The target is the ribonuclease VapC from Sphingomonadales: MTEPAFLLDTNILIYLIDGTSETLRARVEDREPGELITSTLCVAEAAFGLRDDPAAQARLDMLLDIVKPAPFTLEAARQFPGVPFRRGKLDRFIAAHVLALGLVLVTNNPGDFADVPNLRIENWTI

The starting design is a 74-residue minibinder: SLFDKLYNDSKDPEEFYENSKKVLFEIFEEASGGEVSDEEIQEEVELFAEVLKELYEDKESAKTFFNLIKSNFQ

The two are predicted to dock like this:
């Protein structure tokens, strides 16, 4: 049984369903099943962004059979005071979720999270 | 609680989304103190209501997220 190690952020999910980054695809293909998860927050953000694209929504659904979404928990809420607040974005909640799970956040925008203490970040698009 | 009323008044995920938008708009508008336009508030509302909709089948997760919103936007 493989333990989760990496949480994929919203844009990473989009890149995977669109196939726009060979580097990302190769990194994902090298992982064991179960190592990669996402957050229900990332799923919601992706669904919101894809609301006018049913074909992309279907591809997202297929990806989520492999990259399972973890629900936002009380433990994640407890991490929130340690994450600098920025209104209007889910990034703060996603960071808190990753911290609670003890995982590595995979993102193509590490600068968006640079202000979060103790968050381990990797960019698989480079 | 406000969450319990919101959840119990909703029959399915789509109704939960619509009801959540109304409740969140009031929370975010009050928190803004008039500093944020209604259009910007509506964009935030729609995004956060989408999160609640995705959590509909997991009531405890939805409640946890909603309460975190309330505590941090006041």

The site on the target combines a hydrophobic patch (Leu41, Phe72, Phe80, Leu90 and Phe93), a helical edge around Ala44 and Phe48, and a loop carrying Phe85, Arg87 and Gly88. The binder covers it mainly with its third and fourth helices. All structures and outcomes here are computed, and none has been checked by experiment. Each candidate is compared with the reference, the best design so far, and its substitutions carry forward only if it becomes the new reference.

## Candidate 1

With alanine in place of the binder's Leu47, predicted affinity falls. The leucine, in helix 3, rests against target Glu45, Phe48 and Leu90, whereas the variant has no reliable modelled pose. A methyl group is probably too short to span these residues.

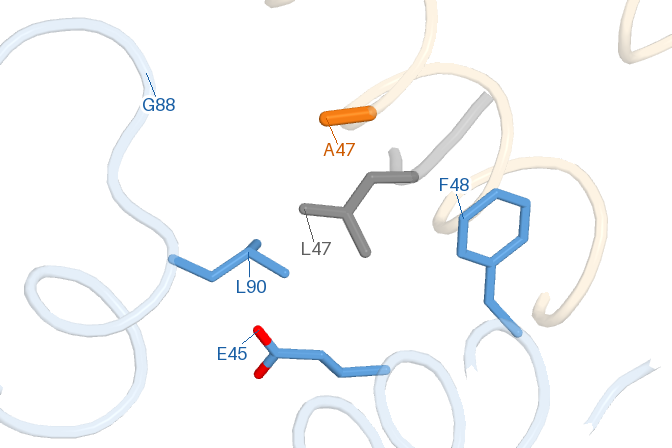
Alanine (orange) in place of Leu47 (gray), with target Glu45, Phe48 and Leu90 (blue). Here and below, any dashes link polar atoms that lie close in one sampled model; the description keeps to bonds found in a majority of the models.

## Candidate 2

Valine in place of Phe65, in helix 4, is predicted to be harmful. The ring sits among target Leu41, Phe72 and Phe93, and without it the binder's placement is uncertain. Valine likely leaves part of this hydrophobic patch uncovered.

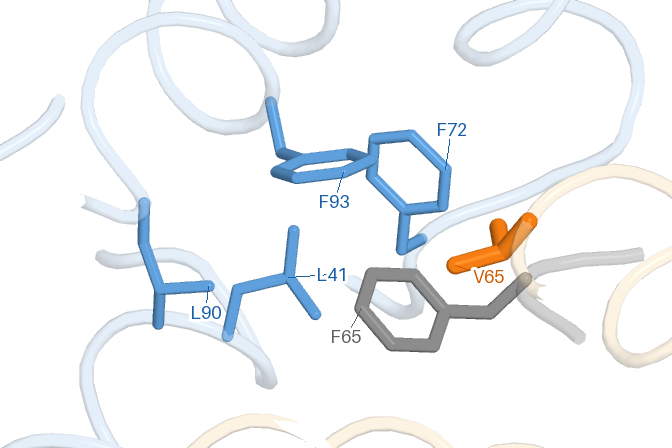
Valine in place of Phe65, with target Leu41, Phe72 and Phe93.

## Candidate 3

Arginine in place of the binder's Phe48 scores below the reference. This helix 3 phenylalanine meets target Leu90 and Phe93. No dependable pose emerges for the variant, plausibly because burying a charge against nonpolar side chains is costly.

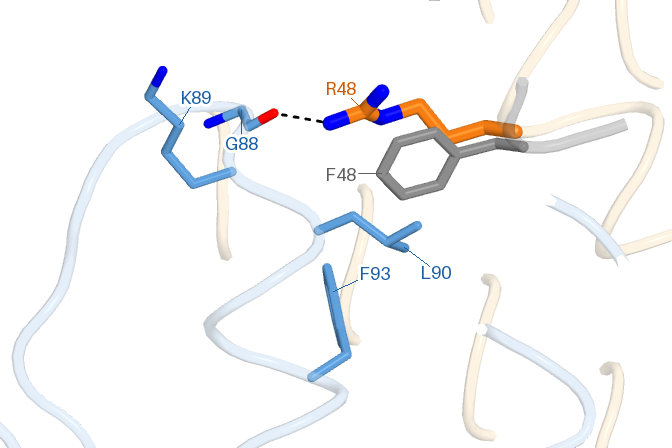
Arginine in place of binder Phe48, with target Leu90 and Phe93.

## Candidate 4

Tyrosine in place of Ser32 and tryptophan in place of Val51 are together predicted to diminish binding. Ser32, in helix 2, only grazes target Arg87, while Val51, in helix 3, nestles among target Leu41, Ala44 and Leu90. The new contacts are uncertain. Tryptophan may overcrowd that space, but neither substitution is tested alone.

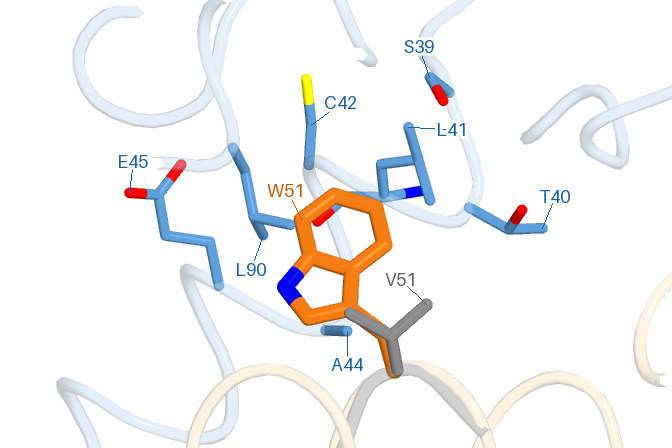
Tryptophan in place of Val51, overlaid on the reference pose, with target Leu41, Ala44 and Leu90.

## Candidate 5

With methionine in place of Leu55 and tryptophan in place of Phe65, predicted affinity falls. Leu55 touches target Thr40 from helix 3, and Phe65 occupies the hydrophobic patch. The variant cannot be placed reliably. The larger ring may fit poorly, though methionine could also contribute.

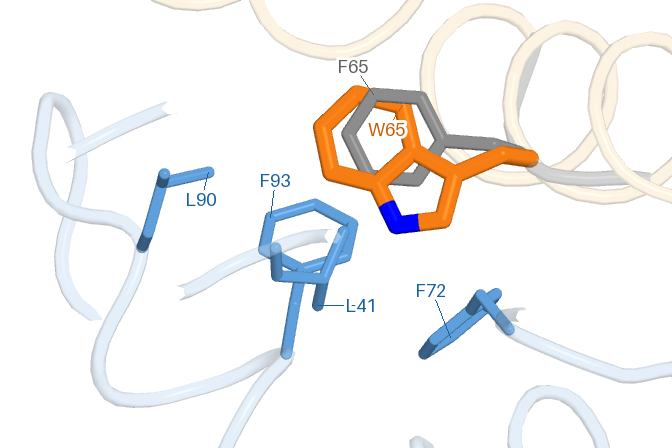
Tryptophan in place of Phe65, overlaid on the reference pose, with target Leu41, Phe72 and Phe93.

## Candidate 6

Isoleucine in place of Val51 is predicted to be harmful. Valine's fit against target Leu41, Ala44 and Leu90 gives way to an uncertain pose. Both residues are hydrophobic and beta-branched, which suggests there is little room for even one more carbon.

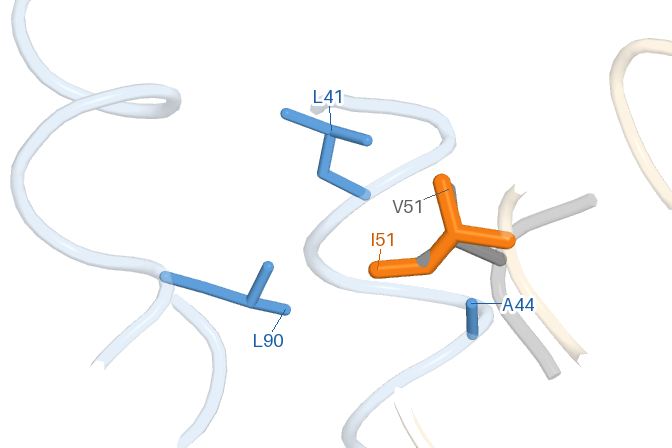
Isoleucine in place of Val51, with target Leu41, Ala44 and Leu90.

## Candidate 7

Leucine in place of Glu44, with histidine in place of Leu55, scores below the reference. Glu44, in helix 3, forms a salt bridge with target Arg87 and a hydrogen bond to the Gly88 backbone, while Leu55 meets target Thr40. A leucine side chain can make neither polar interaction, but with paired substitutions and no trustworthy pose, the cause stays open.

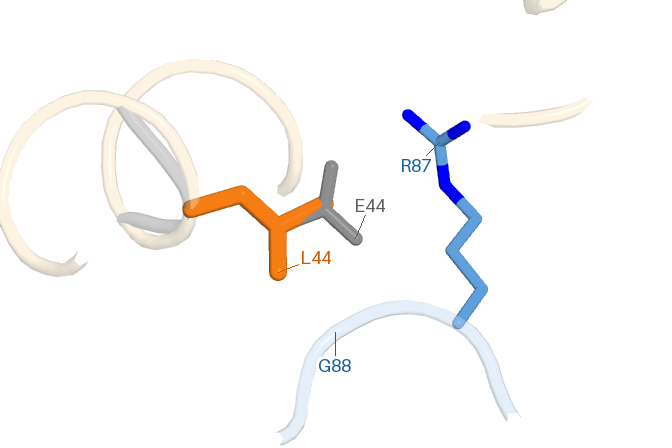
Leucine in place of Glu44, overlaid on the reference pose, with target Arg87 and Gly88.

## Candidate 8

Lysine in place of Glu50 is predicted to diminish binding. The glutamate, in helix 3, lies against target Ala44, and the variant has no well-defined pose. Charge reversal may matter, although a contact with alanine does not explain why.

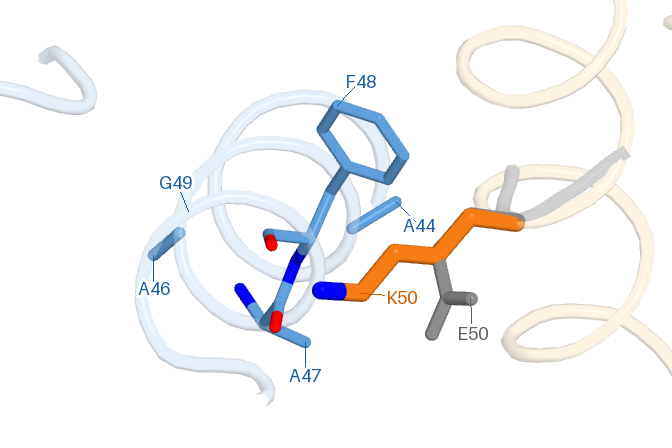
Lysine in place of Glu50, overlaid on the reference pose, with target Ala44, Ala47 and Phe48.

## Candidate 9

With valine in place of Ile69, predicted affinity rises, and this candidate becomes the reference. The isoleucine, in helix 4, has no consistent contact with the target, whereas valine meets target Phe93. Binder Thr64 also gains contact with target Phe72, and binder Phe65 with target Leu90, although Glu44 loses its hydrogen bond to target Gly88. The smaller side chain may let the helix settle closer.

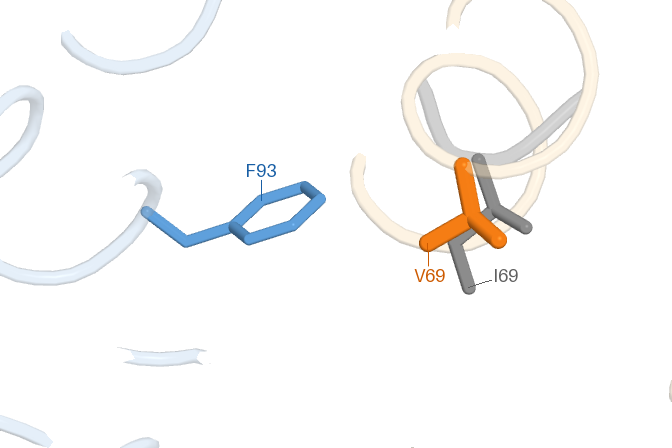
Valine in place of Ile69, with target Phe93.

## Candidate 10

Tyrosines in place of binder Phe48 and Glu50 are predicted to be harmful. Position 48 keeps target Leu90 but loses Phe93, and position 50 keeps target Ala44 while trading target Phe48 for Ala47. Glu44 regains its hydrogen bond, but Val51 and Glu54 leave target Ala44, and Leu55 leaves target Thr40. Helix 3 seems to sit less snugly, through either substitution or both.

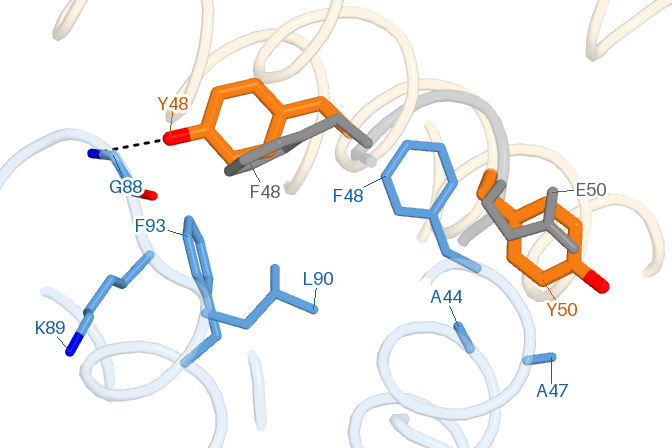
Tyrosines in place of binder Phe48 and Glu50, with target Ala44, Ala47, Leu90 and Phe93.

## Candidate 11

Alanine in place of Asn72 scores far below the reference. The asparagine, in helix 4, lies against target Phe80 and Phe85, and the variant's placement is unresolved. These contacts alone do not account for so large a drop.

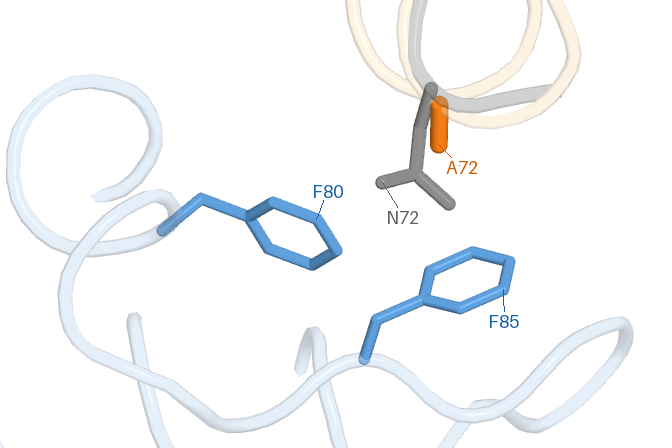
Alanine in place of Asn72, overlaid on the reference pose, with target Phe80 and Phe85.

## Candidate 12

Tyrosine in place of Phe73 is predicted to boost binding greatly, and it joins Val69 in the reference. Near the end of helix 4, the phenylalanine leans on target Arg87. Tyrosine keeps that contact, adds target Phe85 and hydrogen-bonds to the Gly88 backbone. Its hydroxyl probably anchors the ring to the loop.

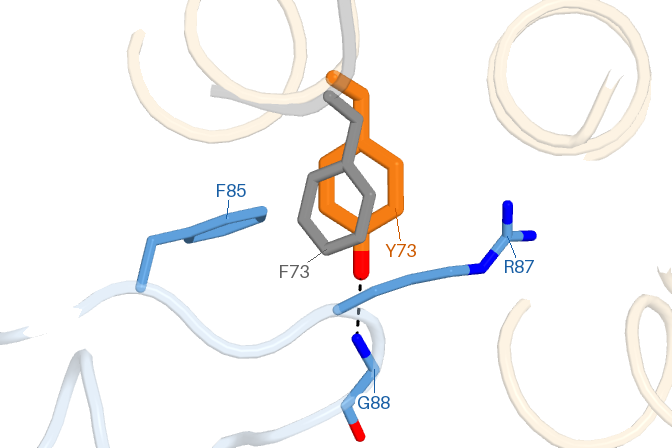
Tyrosine in place of Phe73, with target Phe85, Arg87 and Gly88.

## Candidate 13

With aspartate in place of Ser32 and alanine in place of Thr64, predicted affinity falls sharply. Asp32 turns a glancing contact with target Arg87 into a salt bridge. In helix 4, Ala64 gives up target Phe72 and only brushes Thr73 and Leu74. Either substitution could be responsible, and a new salt bridge evidently guarantees no overall gain.

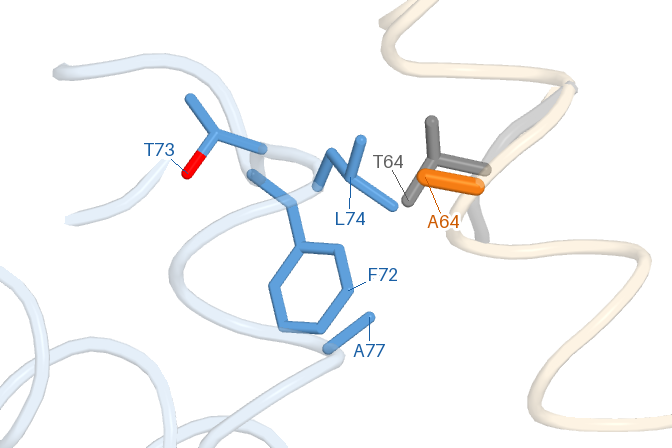
Alanine in place of Thr64, with target Phe72, Thr73 and Leu74.

## Candidate 14

Tyrosine in place of Glu50 is predicted to be harmless but no better, so the reference stands. The side chain moves from target Ala44 to target Ala47 and Phe48, while Leu55 loses target Thr40 and Phe65 loses target Phe72. Gains and losses may cancel. This casts suspicion on Tyr48 in candidate 10, although the reference has since changed.

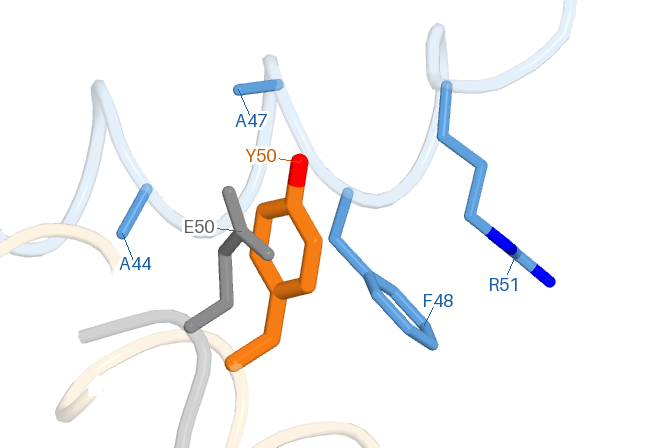
Tyrosine in place of Glu50, with target Ala44, Ala47 and Phe48.

## Candidate 15

Aspartate in place of Thr64 scores below the reference. It leaves target Phe72 for Thr73 and Leu74, hydrogen-bonding to the Leu74 backbone. That bond may not repay the lost packing and the cost of stripping water from a carboxylate. Alanine at this position also loses Phe72.

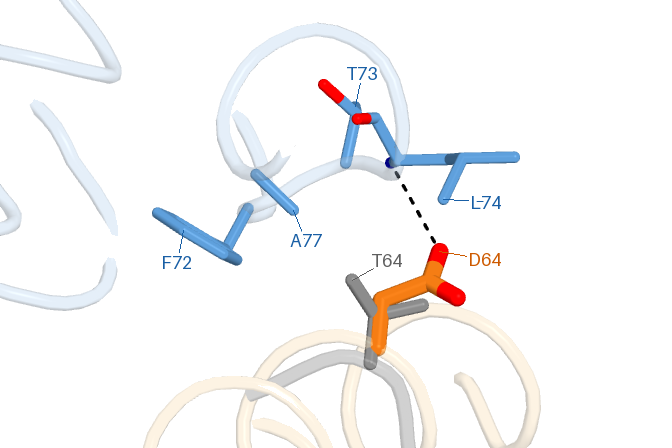
Aspartate in place of Thr64, with target Phe72, Thr73 and Leu74.

## Candidate 16

Leucine in place of Phe65 is predicted to be very harmful. In the reference, the ring contacts target Leu41, Phe72, Leu90 and Phe93, but leucine yields no convincing pose. Together with the valine result, this suggests that the patch needs the ring's size and flat shape as well as its hydrophobicity.

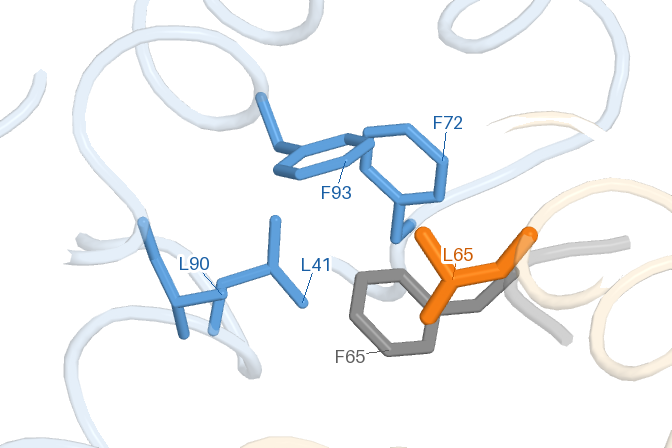
Leucine in place of Phe65, with target Leu41, Phe72, Leu90 and Phe93.

## Candidate 17

With glutamate in place of Tyr73, predicted affinity falls steeply. Tyrosine's contacts with target Phe85, Arg87 and Gly88 vanish, and glutamate finds no lasting partner, even in the positively charged arginine. The loop appears to favor an aromatic ring here.

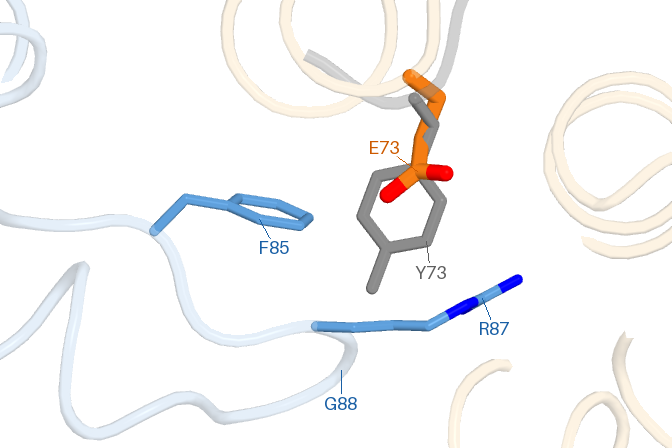
Glutamate in place of Tyr73, with target Phe85, Arg87 and Gly88.

## Candidate 18

Tyrosine in place of Glu44, with methionine in place of Leu47, scores far below the reference. Tyrosine cannot keep the salt bridge to target Arg87, and flexible methionine may fit target Glu45, Phe48 and Leu90 less well than leucine. The new pose is uncertain, and the two effects cannot be separated.

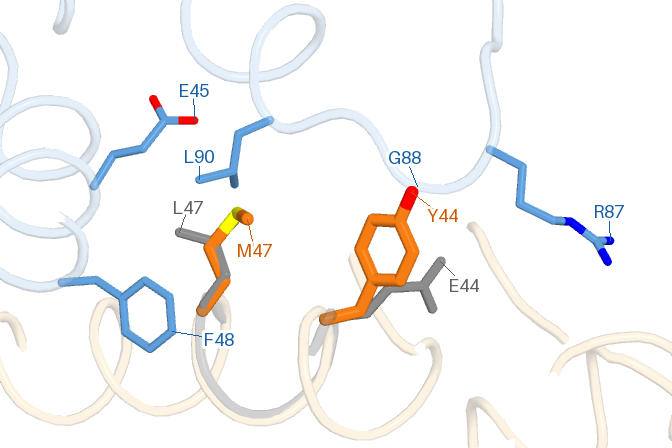
Tyrosine in place of Glu44 and methionine in place of Leu47, with target Glu45, Phe48, Arg87 and Leu90.

## Candidate 19

Valine in place of Glu54 and alanine in place of Asn72 are predicted to be very helpful, and both enter the reference. Glu54, in helix 3, touches target Val43 and Ala44, while valine keeps only Ala44. Ala72 retains asparagine's contacts with target Phe80 and Phe85.

Burying fewer polar groups may help, but the contacts do not explain the gain. Ala72 alone scores far lower in candidate 11, which lacks both Val54 and Tyr73, so its effect may depend on the surrounding sequence. Neither substitution can take the credit separately.

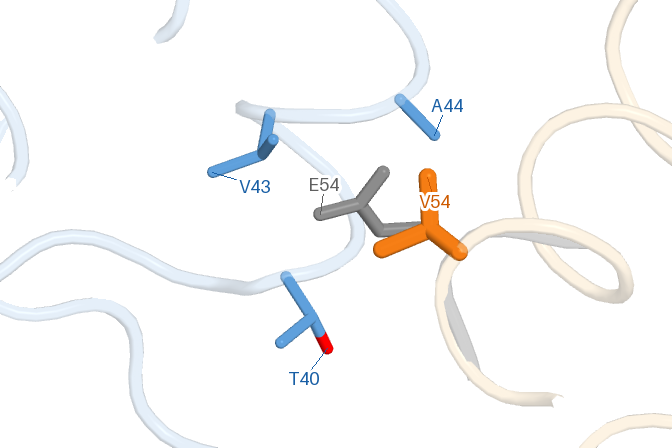
Valine in place of Glu54, with target Thr40, Val43 and Ala44.

## The design and its interface

Candidate 19 is the best design overall and is predicted to bind far better than the start. It carries Val54, Val69, Ala72 and Tyr73: SLFDKLYNDSKDPEEFYENSKKVLFEIFEEASGGEVSDEEIQEEVELFAEVLKVLYEDKESAKTFFNLVKSAYQ

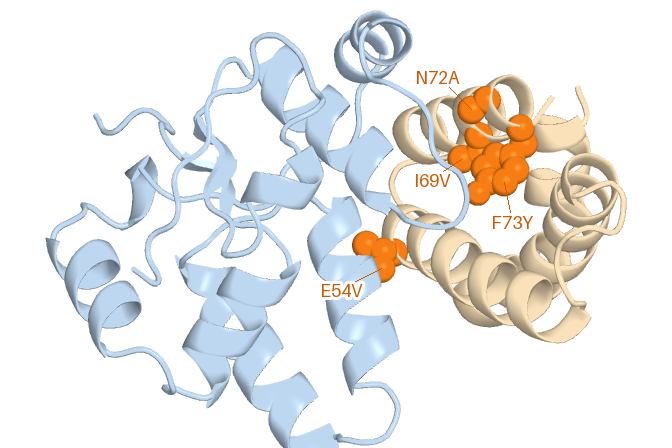
The whole final complex, with the target pale blue, the binder pale orange and side chains that differ from the start as orange spheres.

The predictions favor a closely fitted hydrophobic face on the binder: Leu47, Phe48 and compact Val51 in helix 3, with aromatic Phe65 and small Val69 in helix 4. Leu68 also lies on the patch, though it is never varied. At the target's loop, they favor Tyr73, which offers both a ring and a hydrogen bond. Acidic Glu44 pairs with target Arg87, but is only ever changed alongside another residue.

Around the rim, the predictions favor Thr64 against target Phe72, accept glutamate or tyrosine at position 50, and support Val54 and Ala72 as a pair in the presence of Tyr73. They argue against shrinking positions 47 and 65, enlarging position 51, or introducing arginine at 48, lysine at 50 or an acidic side chain at 64 or 73.